# Editing an antibody Fv against the phosphocarrier protein HPr

The N-terminal methionine of HPr, a phosphocarrier protein from Mycoplasmatota, lay at one edge of the site studied here, beside a surface of acidic and aliphatic residues. The binder was an antibody Fv, numbered sequentially along each chain. All structures and binding outcomes below came from computation, and none was measured.

Target sequence: MIREEFVITYPHGLHARPATMLVGKAAQFDSVIELEFNKRTVNLKSIMGVLSLGVPENSPFIVKIEGIDEQSAMAAIRVVVTEINQLPTFYSAH

Starting design: VH: DVQLQQSGAELVRPGASVKLSCKASGYTFTNLSIHWVKQTPVHGLEWIGAIVLNSGKNAYSQKFKGKATKTADKSSSTAYMELRSLTSEDSAVYYCTIMRLLYPEYNYWGQGTLVTVSS VL: DIVMTQSPKSMSMSVGERVTLSCKASENIGNYVSWYQQKPEQSPKLLIYGASNRYTGVPDRFTGSGSATDFTLTLSSVQAEDLADYYCGQYKNYPRTFGAGTKLELK

The two are predicted to dock like this:
Amino acid sequence: MIREEFVITYPHGLHARPATMLVGKAAQFDSVIELEFNKRTVNLKSIMGVLSLGVPENSPFIVKIEGIDEQSAMAAIRVVVTEINQLPTFYSAH
Amino acid sequence: DVQLQQSGAELVRPGASVKLSCKASGYTFTNLSIHWVKQTPVHGLEWIGAIVLNSGKNAYSQKFKGKATKTADKSSSTAYMELRSLTSEDSAVYYCTIMRLLYPEYNYWGQGTLVTVSS
Amino acid sequence: DIVMTQSPKSMSMSVGERVTLSCKASENIGNYVSWYQQKPEQSPKLLIYGASNRYTGVPDRFTGSGSATDFTLTLSSVQAEDLADYYCGQYKNYPRTFGAGTKLELK
């Protein structure tokens, strides 16, 4: 069992695209992965569960992982959160 | 409800092998892990290892590498553990268990299988 | 391997007494401690996970506490049905490890 705190700095937080990237990565692992925010806990492998939390940008959330591949899973979660936070932001065109 | 049904008691000779089974029923997780635990009066509860039913991925306690081999049959939701080169030290009750301690939590234990190694 | 040390080895109690069982980890394990009850001829049953969370169906008289290395299980008022062996276990790292147990007996 391991846990780590993360922050999404991409605009609007864990909305559709960041949530899809995070859930898609988490689904590749055998471990149980949960996401906790605001005293609520959901399965990080469930897109509907993650979206239901409404995690805003710059708000800490907790990932807990337990299983045979928990170390690899957490390493992958770190990578994908970094990728999400480095996504190009949409710019004002006019 | 979740159930873990274990195979019956075994009386075996030293040097033989035994294969224990644990059938899971009552739910559908694609990544269910079955853990194996040995119990003796002397050592108490000892974790042997775990196997993911769907993928067959294994973890072992170092103490039990070479003694125990775990396999799984996904189609029947059954985990197996073979104990080889049996000695009197292998006489124990062996449990299979689901130890999911993250949301949603599930903890279920099989009824245990008594293995007695005697000459 | 993380060593879990339980004390006492056994204790005799009267119904209604408050009981505190101790479990110490050989290194910091955060709150990744579980407590199990085992009655004679039965499988272990989960009581507490995450050091302090009661599993489904566990009576309120069972309270887990502690963090890092020092953990306790408290029964606020022992019932006759609570006479069993109690084990702590850690799930911070593999291999998972258990304490040697505490036997709770009726006087």
């Amino acid at each position: 069992m391991i846990r780590e705190e993360f922050v999404i700095t991409y605009p609007h937080g864990l909305h559709a695209r960041p949530a899809t990237m995070l859930v898609g990565k988490a689904a590749q692992f055998d471990s149980v992965i949960e996401l906790e925010f605001n005293k609520r806990t959901v399965n990080l492998k469930s897109i509907m569960g993650v979206l239901s939390l409404g995690v805003p940008e710059n708000s800490p959330f907790i990932v807990k992982i337990e299983g045979i591949d928990e170390q690899s899973a957490m390493a992958a979660i770190r990578v994908v959160v970094t990728e999400i936070n480095q996504l190009p932001t949409f710019y004002s065109a006019h | 409800d979740v159930q873990l049904q274990q195979s019956g008691a075994e009386l075996v000779r030293p040097g033989a092998s035994v294969k224990l089974s644990c059938k899971a029923s009552g739910y559908t997780f694609t990544n269910l892990s079955i853990h194996w635990v040995k119990q003796t009066p002397v050592h108490g509860l000892e974790w042997i290892g775990a196997i993911v039913l769907n993928s067959g991925k294994n973890a072992y306690s170092q103490k039990f590498k070479g003694k125990a081999t775990k396999t799984a049959d996904k189609s029947s939701s059954t985990a197996y553990m073979e104990l080889r080169s049996l000695t009197s030290e292998d006489s124990a009750v062996y449990y299979c268990t689901i130890m999911r301690l993250l949301y949603p939590e599930y903890n279920y234990w099989g009824q245990g299988t008594l293995v007695t190694v005697s000459s | 391997d993380i060593v879990m040390t339980q004390s006492p080895k056994s204790m005799s109690m009267s119904v209604g007494e408050r009981v505190t069982l101790s479990c110490k980890a050989s290194e910091n394990i955060g709150n990744y401690v579980s407590w199990y009850q085992q009655k004679p001829e039965q499988s272990p049953k989960l009581l507490i996970y995450g050091a302090s969370n009661r599993y489904t169906g566990v009576p309120d008289r069972f309270t887990g506490s502690g963090s890092a290395t020092d953990f306790t299980l408290t029964l606020s008022s022992v019932q006759a049905e609570d006479l069993a062996d109690y084990y702590c276990g850690q799930y911070k790292n593999y291999p998972r490890t258990f304490g040697a147990g505490t036997k709770l007996e009726l006087k």

Initially, the light chain held target M1, heavy CDR-H2 met target D30, I68 and D69, and heavy CDR-H3 lay across the strands bearing target V32, E34 and E66.

1. The first candidate combined light Y32F and K92L. In CDR-L1, Y32 had rested against target M1 and R3, while K92 in CDR-L3 shared a backbone hydrogen bond with M1. The result was expected to be a much weaker binder than the start and was discarded. No reliable complex emerged, so the loss of the hydroxyl and the loss of the charge both remained possible causes.

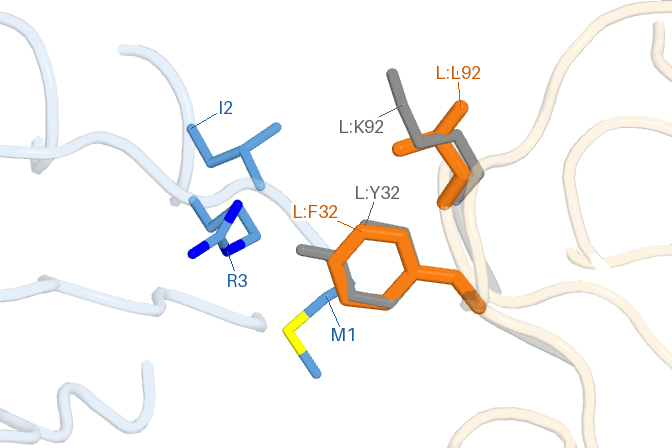
Light Y32F and K92L laid onto the earlier pose near target M1, I2 and R3, with old side chains gray, new ones orange and target residues blue. These views use one predicted model apiece and draw its polar contacts as dashes; a bond that most other predictions lack is treated as absent in the text.

2. Light Y32M alone replaced the ring against target M1 and R3 with a flexible thioether. A stronger binder was expected, and this became the best design so far. The methionine touched M1 but not R3, and light Y94 gained contact with target I68. A slimmer side chain may have let the light chain settle more closely.

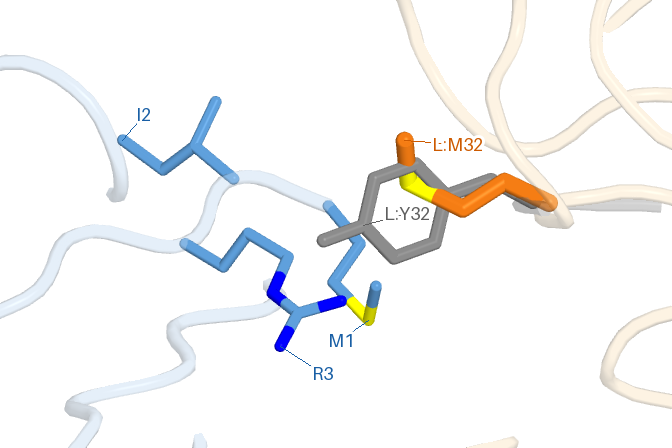
Light Y32M beside target M1, I2 and R3.

3. Heavy K57R and N58V altered CDR-H2, where K57 had formed salt bridges with target D30 and D69, and N58 had grazed target I68. Expected binding was about the same, and neither edit was kept. Arginine preserved both salt bridges and valine remained peripheral, which probably explained the similar result.

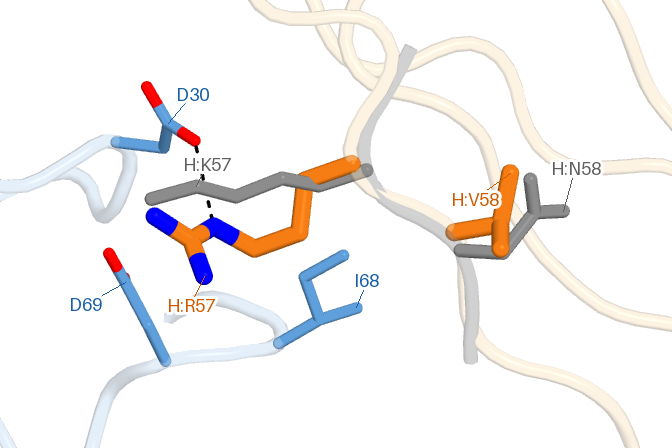
Heavy K57R and N58V near target D30, I68 and D69.

4. Heavy Y103R replaced a CDR-H3 tyrosine that had touched target T41 and hydrogen-bonded through its backbone to target E34. This candidate was dropped, being expected to bind far more weakly. It could not be placed with confidence, leaving no contacts to explain the loss. A positive charge near the acidic E34 was evidently not enough in this background.

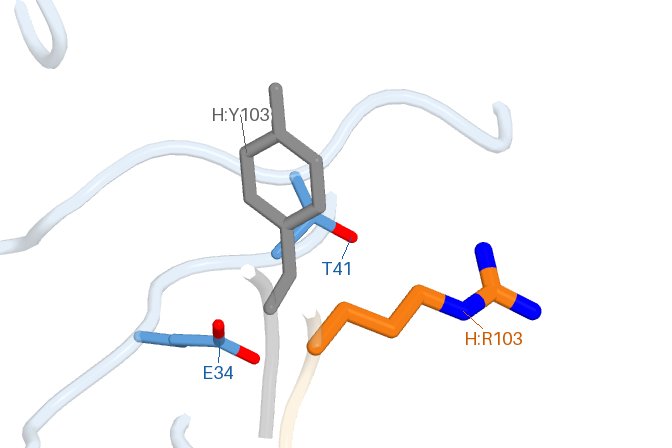
Heavy Y103R with target E34 and T41.

5. Heavy L101D and Y103F changed a leucine with no consistent target contact and the same tyrosine beside target E34 and T41. The pair was expected to make a much weaker binder and was rejected. The binding geometry was uncertain. Aspartate may have been repelled by acidic target residues such as E66, although its effect was inseparable from that of the lost hydroxyl.

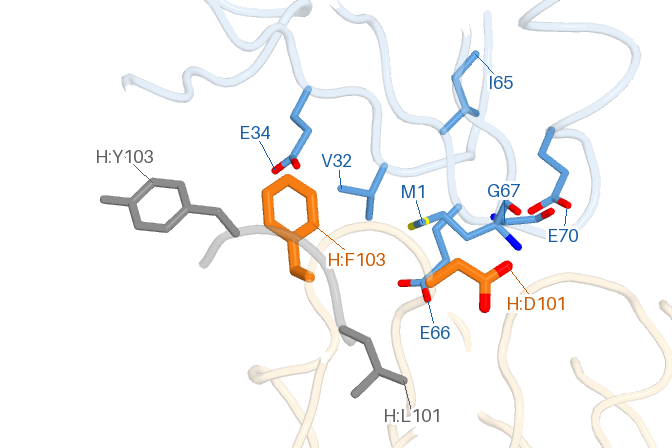
Heavy L101D and Y103F superimposed on the earlier pose, near target V32, E34 and E66.

6. Heavy V52T and L101F came next. The CDR-H2 valine had lain against target D30 and I68, whereas the leucine had no regular partner. This candidate was expected to be a stronger binder, and both edits were carried forward. T52 stayed against D30, while F101 contacted target E66 and made a backbone hydrogen bond to it. Heavy A50 reached target I68 and light Y94 reached target E70, but heavy Y103 left target T41 and light R96 lost its salt bridge to E66. Either the larger ring or a more polar neighbor for D30 could have helped.

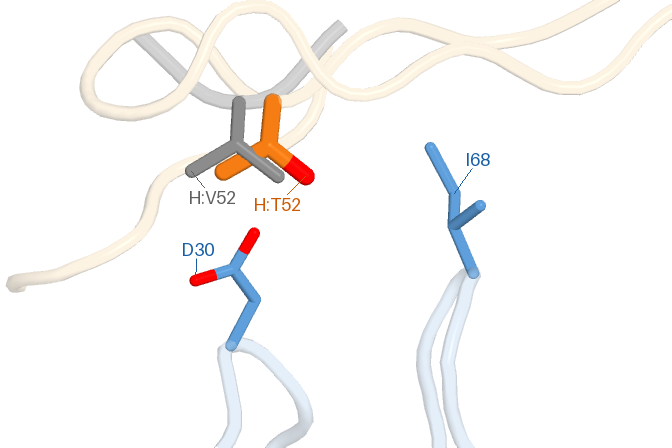
Heavy V52T beside target D30 and I68.

7. Heavy R100L and Y103R moved a positive charge along CDR-H3. R100 had leaned on target V32, and the Y103 backbone had bonded to target E34. Compared with the best design so far, a far weaker binder was expected, so both were set aside. Without a dependable pose, this candidate alone could not show which edit was responsible.

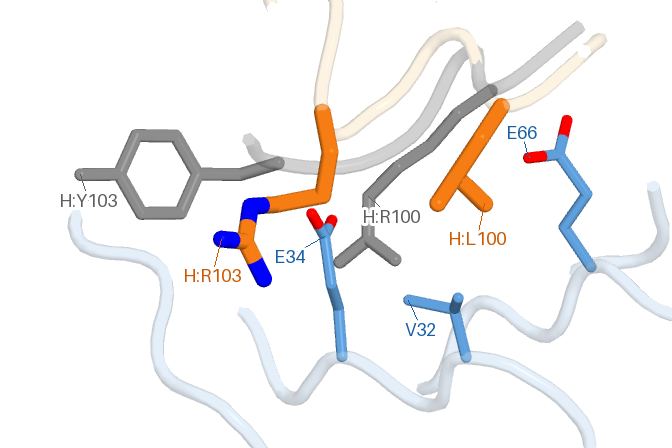
Heavy R100L and Y103R overlaid on the earlier pose, with target V32, E34 and E66.

8. Heavy Y103R, at the backbone contact with target E34, was paired with light M32Y, which restored tyrosine against target M1. The combination was expected to be a much weaker binder and was not retained. Yet R103 kept the E34 bond, lay against E34 and target T41, and hydrogen-bonded to the T41 backbone. Light Y32 recovered target R3 and light R96 its salt bridge, although light Y94 lost target E70. These contacts did not explain the decline, which nevertheless agreed with the single edits in candidates 2 and 4.

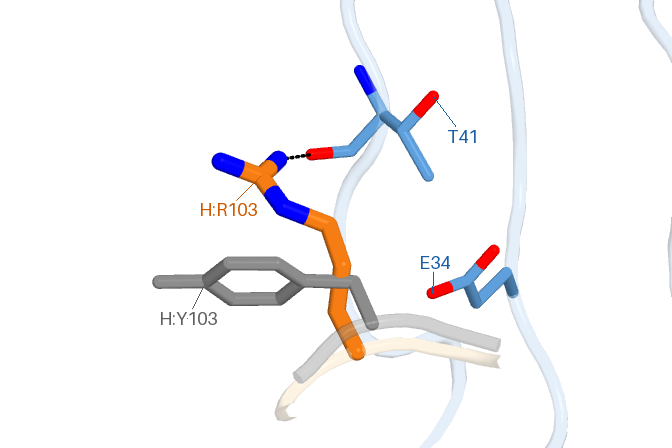
Heavy Y103R near target E34 and T41.

9. Heavy L102G accompanied light R96Y. The leucine had nestled among target M1, V32, E34, K64, I65 and E66, while the arginine only brushed M1 and E66. Expected binding fell sharply, and the candidate was discarded with its placement unresolved. Glycine probably emptied the center of the interface and loosened the loop, though the new tyrosine could also have interfered.

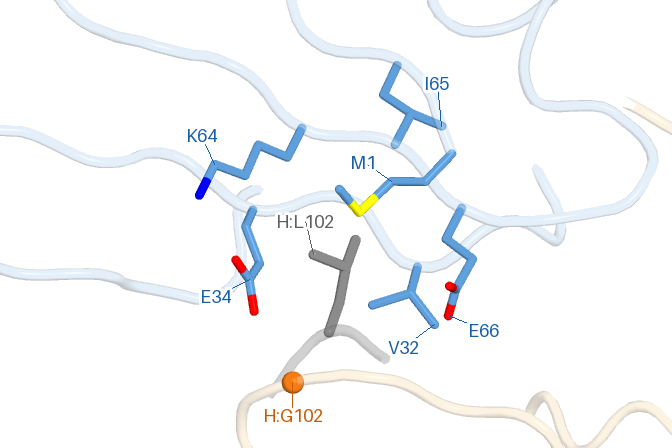
Heavy L102G laid onto the earlier pose among target M1, V32, E34, K64, I65 and E66.

10. Heavy A59L and R100N changed residues that had touched target I68 and V32, respectively. The candidate was expected to be a weaker binder and went no further. L59 remained on I68, but N100 contacted target E66 instead of V32. Heavy L102 and light R96 gained polar contacts with E66, and heavy Y103 met V32, while heavy N31 lost target D30 and heavy A50 lost I68. This apparent shift toward E66 may have cost more than it returned.

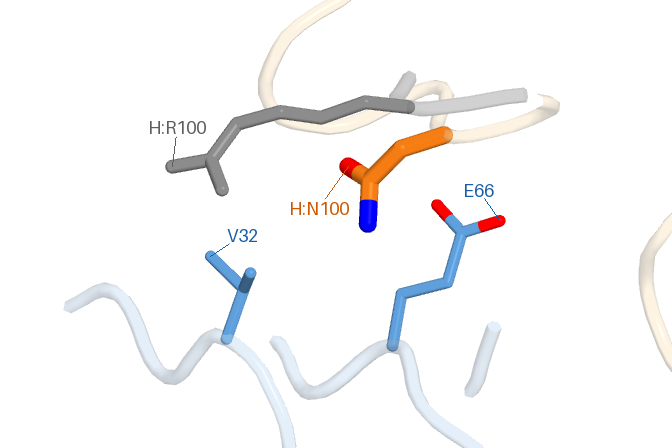
Heavy R100N with target V32 and E66.

11. Heavy R100L was then made alone, at the contact with target V32. A much weaker binder was expected, and arginine stayed. No trustworthy pose was obtained, but this edit could by itself have accounted for candidate 7. Since the asparagine variant had retained a pose, the position may have preferred a polar side chain despite its hydrophobic neighbor.

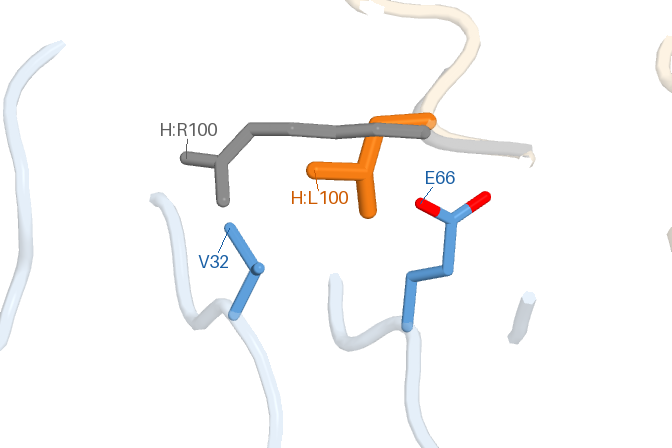
Heavy R100L superimposed on the earlier pose beside target V32 and E66.

12. Heavy S55F put a ring in place of the CDR-H2 serine that had hydrogen-bonded to target D30. It was expected to yield a weaker binder and was not adopted. Phenylalanine made only glancing contact with D30, and the loss of a hydroxyl suited to that carboxylate was the likely cost.

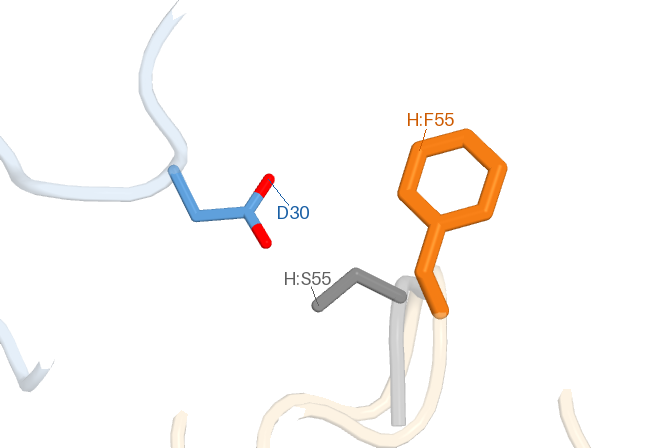
Heavy S55F next to target D30.

13. Heavy S33D and Y103R changed a CDR-H1 serine without persistent target contact and the tyrosine whose backbone bonded to target E34. This candidate was expected to be a stronger binder and became the best design so far. D33 touched target I68, R103 kept the E34 bond, and heavy L102 gained a backbone hydrogen bond to target E66. Because Y103R had fared badly in every earlier setting, its effect probably depended on context. The two new charges may have balanced each other, but S33D was never tested alone.

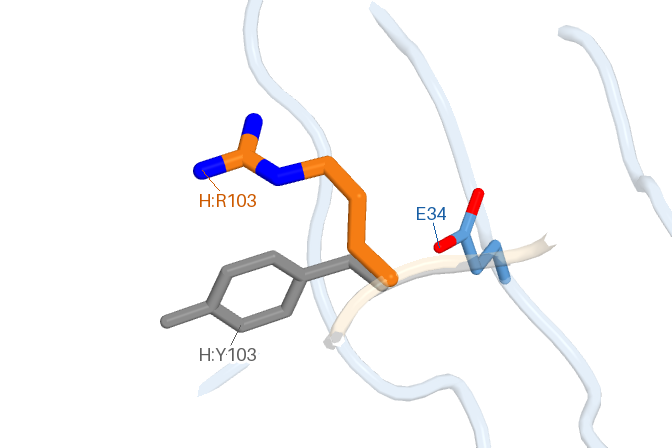
Heavy Y103R beside target E34.

14. Heavy D33N removed the charge beside target I68, and heavy F101H placed a smaller, more polar ring where phenylalanine had met target E66. Together they were expected to give a far weaker binder, and neither was kept. The complex could not be modelled reliably. Upset charge balance and poorer ring packing were both plausible reasons.

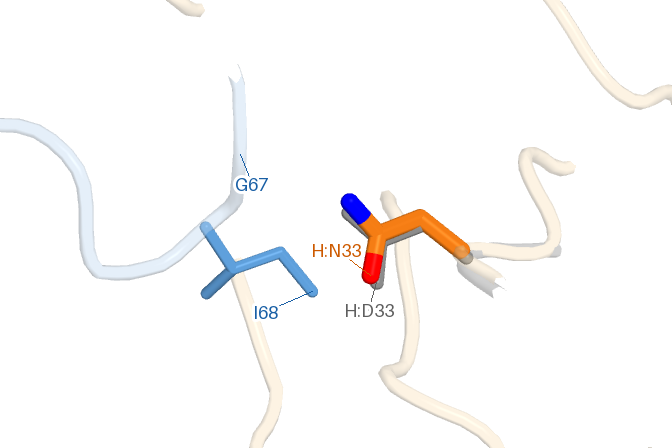
Heavy D33N overlaid on the earlier pose near target G67 and I68.

15. Light Y91Q and Y94N exchanged two CDR-L3 rings for amides. Y91 had lain against target M1 and bonded to its backbone, while Y94 had touched target G67 and E70 and bonded to the G67 backbone. The expectation was a weaker binder, so the tyrosines remained. Q91 kept only the backbone bond, and N94 had no lasting contact. Heavy-chain contacts also rearranged, with N54 gaining a bond to target D30 but R100 leaving target V32 and R103 losing target E34. The rings had probably helped to seat the whole Fv.

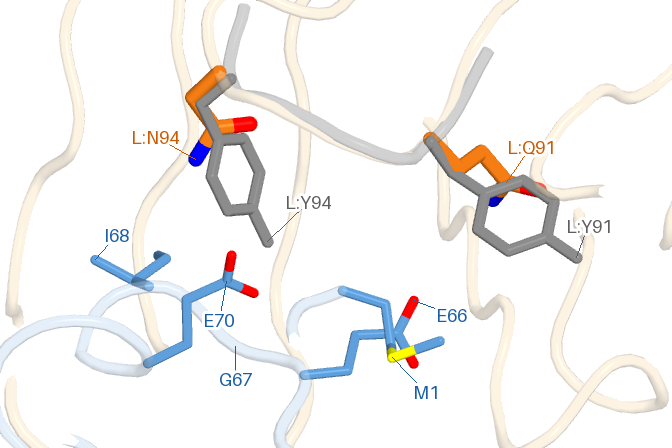
Light Y91Q and Y94N with target M1, G67 and E70.

The best design overall was candidate 13, carrying light Y32M and heavy S33D, V52T, L101F and Y103R. It was expected to be a much stronger binder than the start, and its interface was predicted with confidence.

Final design: VH: DVQLQQSGAELVRPGASVKLSCKASGYTFTNLDIHWVKQTPVHGLEWIGAITLNSGKNAYSQKFKGKATKTADKSSSTAYMELRSLTSEDSAVYYCTIMRFLRPEYNYWGQGTLVTVSS VL: DIVMTQSPKSMSMSVGERVTLSCKASENIGNMVSWYQQKPEQSPKLLIYGASNRYTGVPDRFTGSGSATDFTLTLSSVQAEDLADYYCGQYKNYPRTFGAGTKLELK

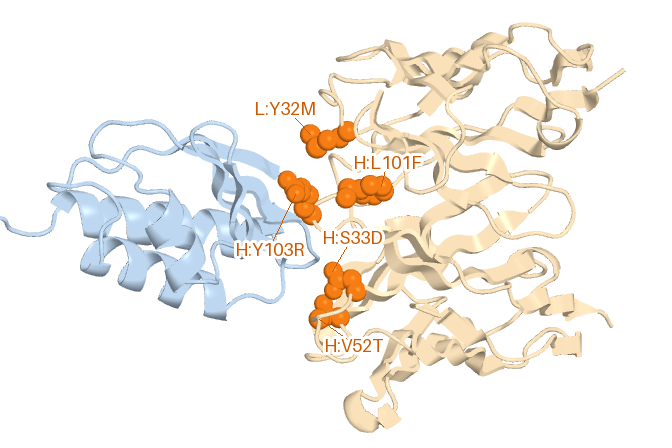
The final complex, with the target pale blue, the binder pale orange and side chains that differ from the start as orange spheres.

Overall, the predictions favored a hydrophobic CDR-H3 center, with heavy L102 across the target strands and heavy F101 against target E66, preceded by arginine at heavy 100. Target D30 suited a small hydrogen-bond donor at heavy 55 and, together with target D69, a positive side chain at heavy 57. On the light chain, they favored methionine at 32 and tyrosine at 91 around target M1, and tyrosine at 94 over target G67. Heavy T52 was favored in combination with F101, and heavy R103 only alongside D33. They argued against leucine at heavy 100 and phenylalanine at heavy 55 and, on evidence from paired edits only, against polar replacements at heavy 101, glycine at heavy 102 and removal of the light CDR-L3 rings.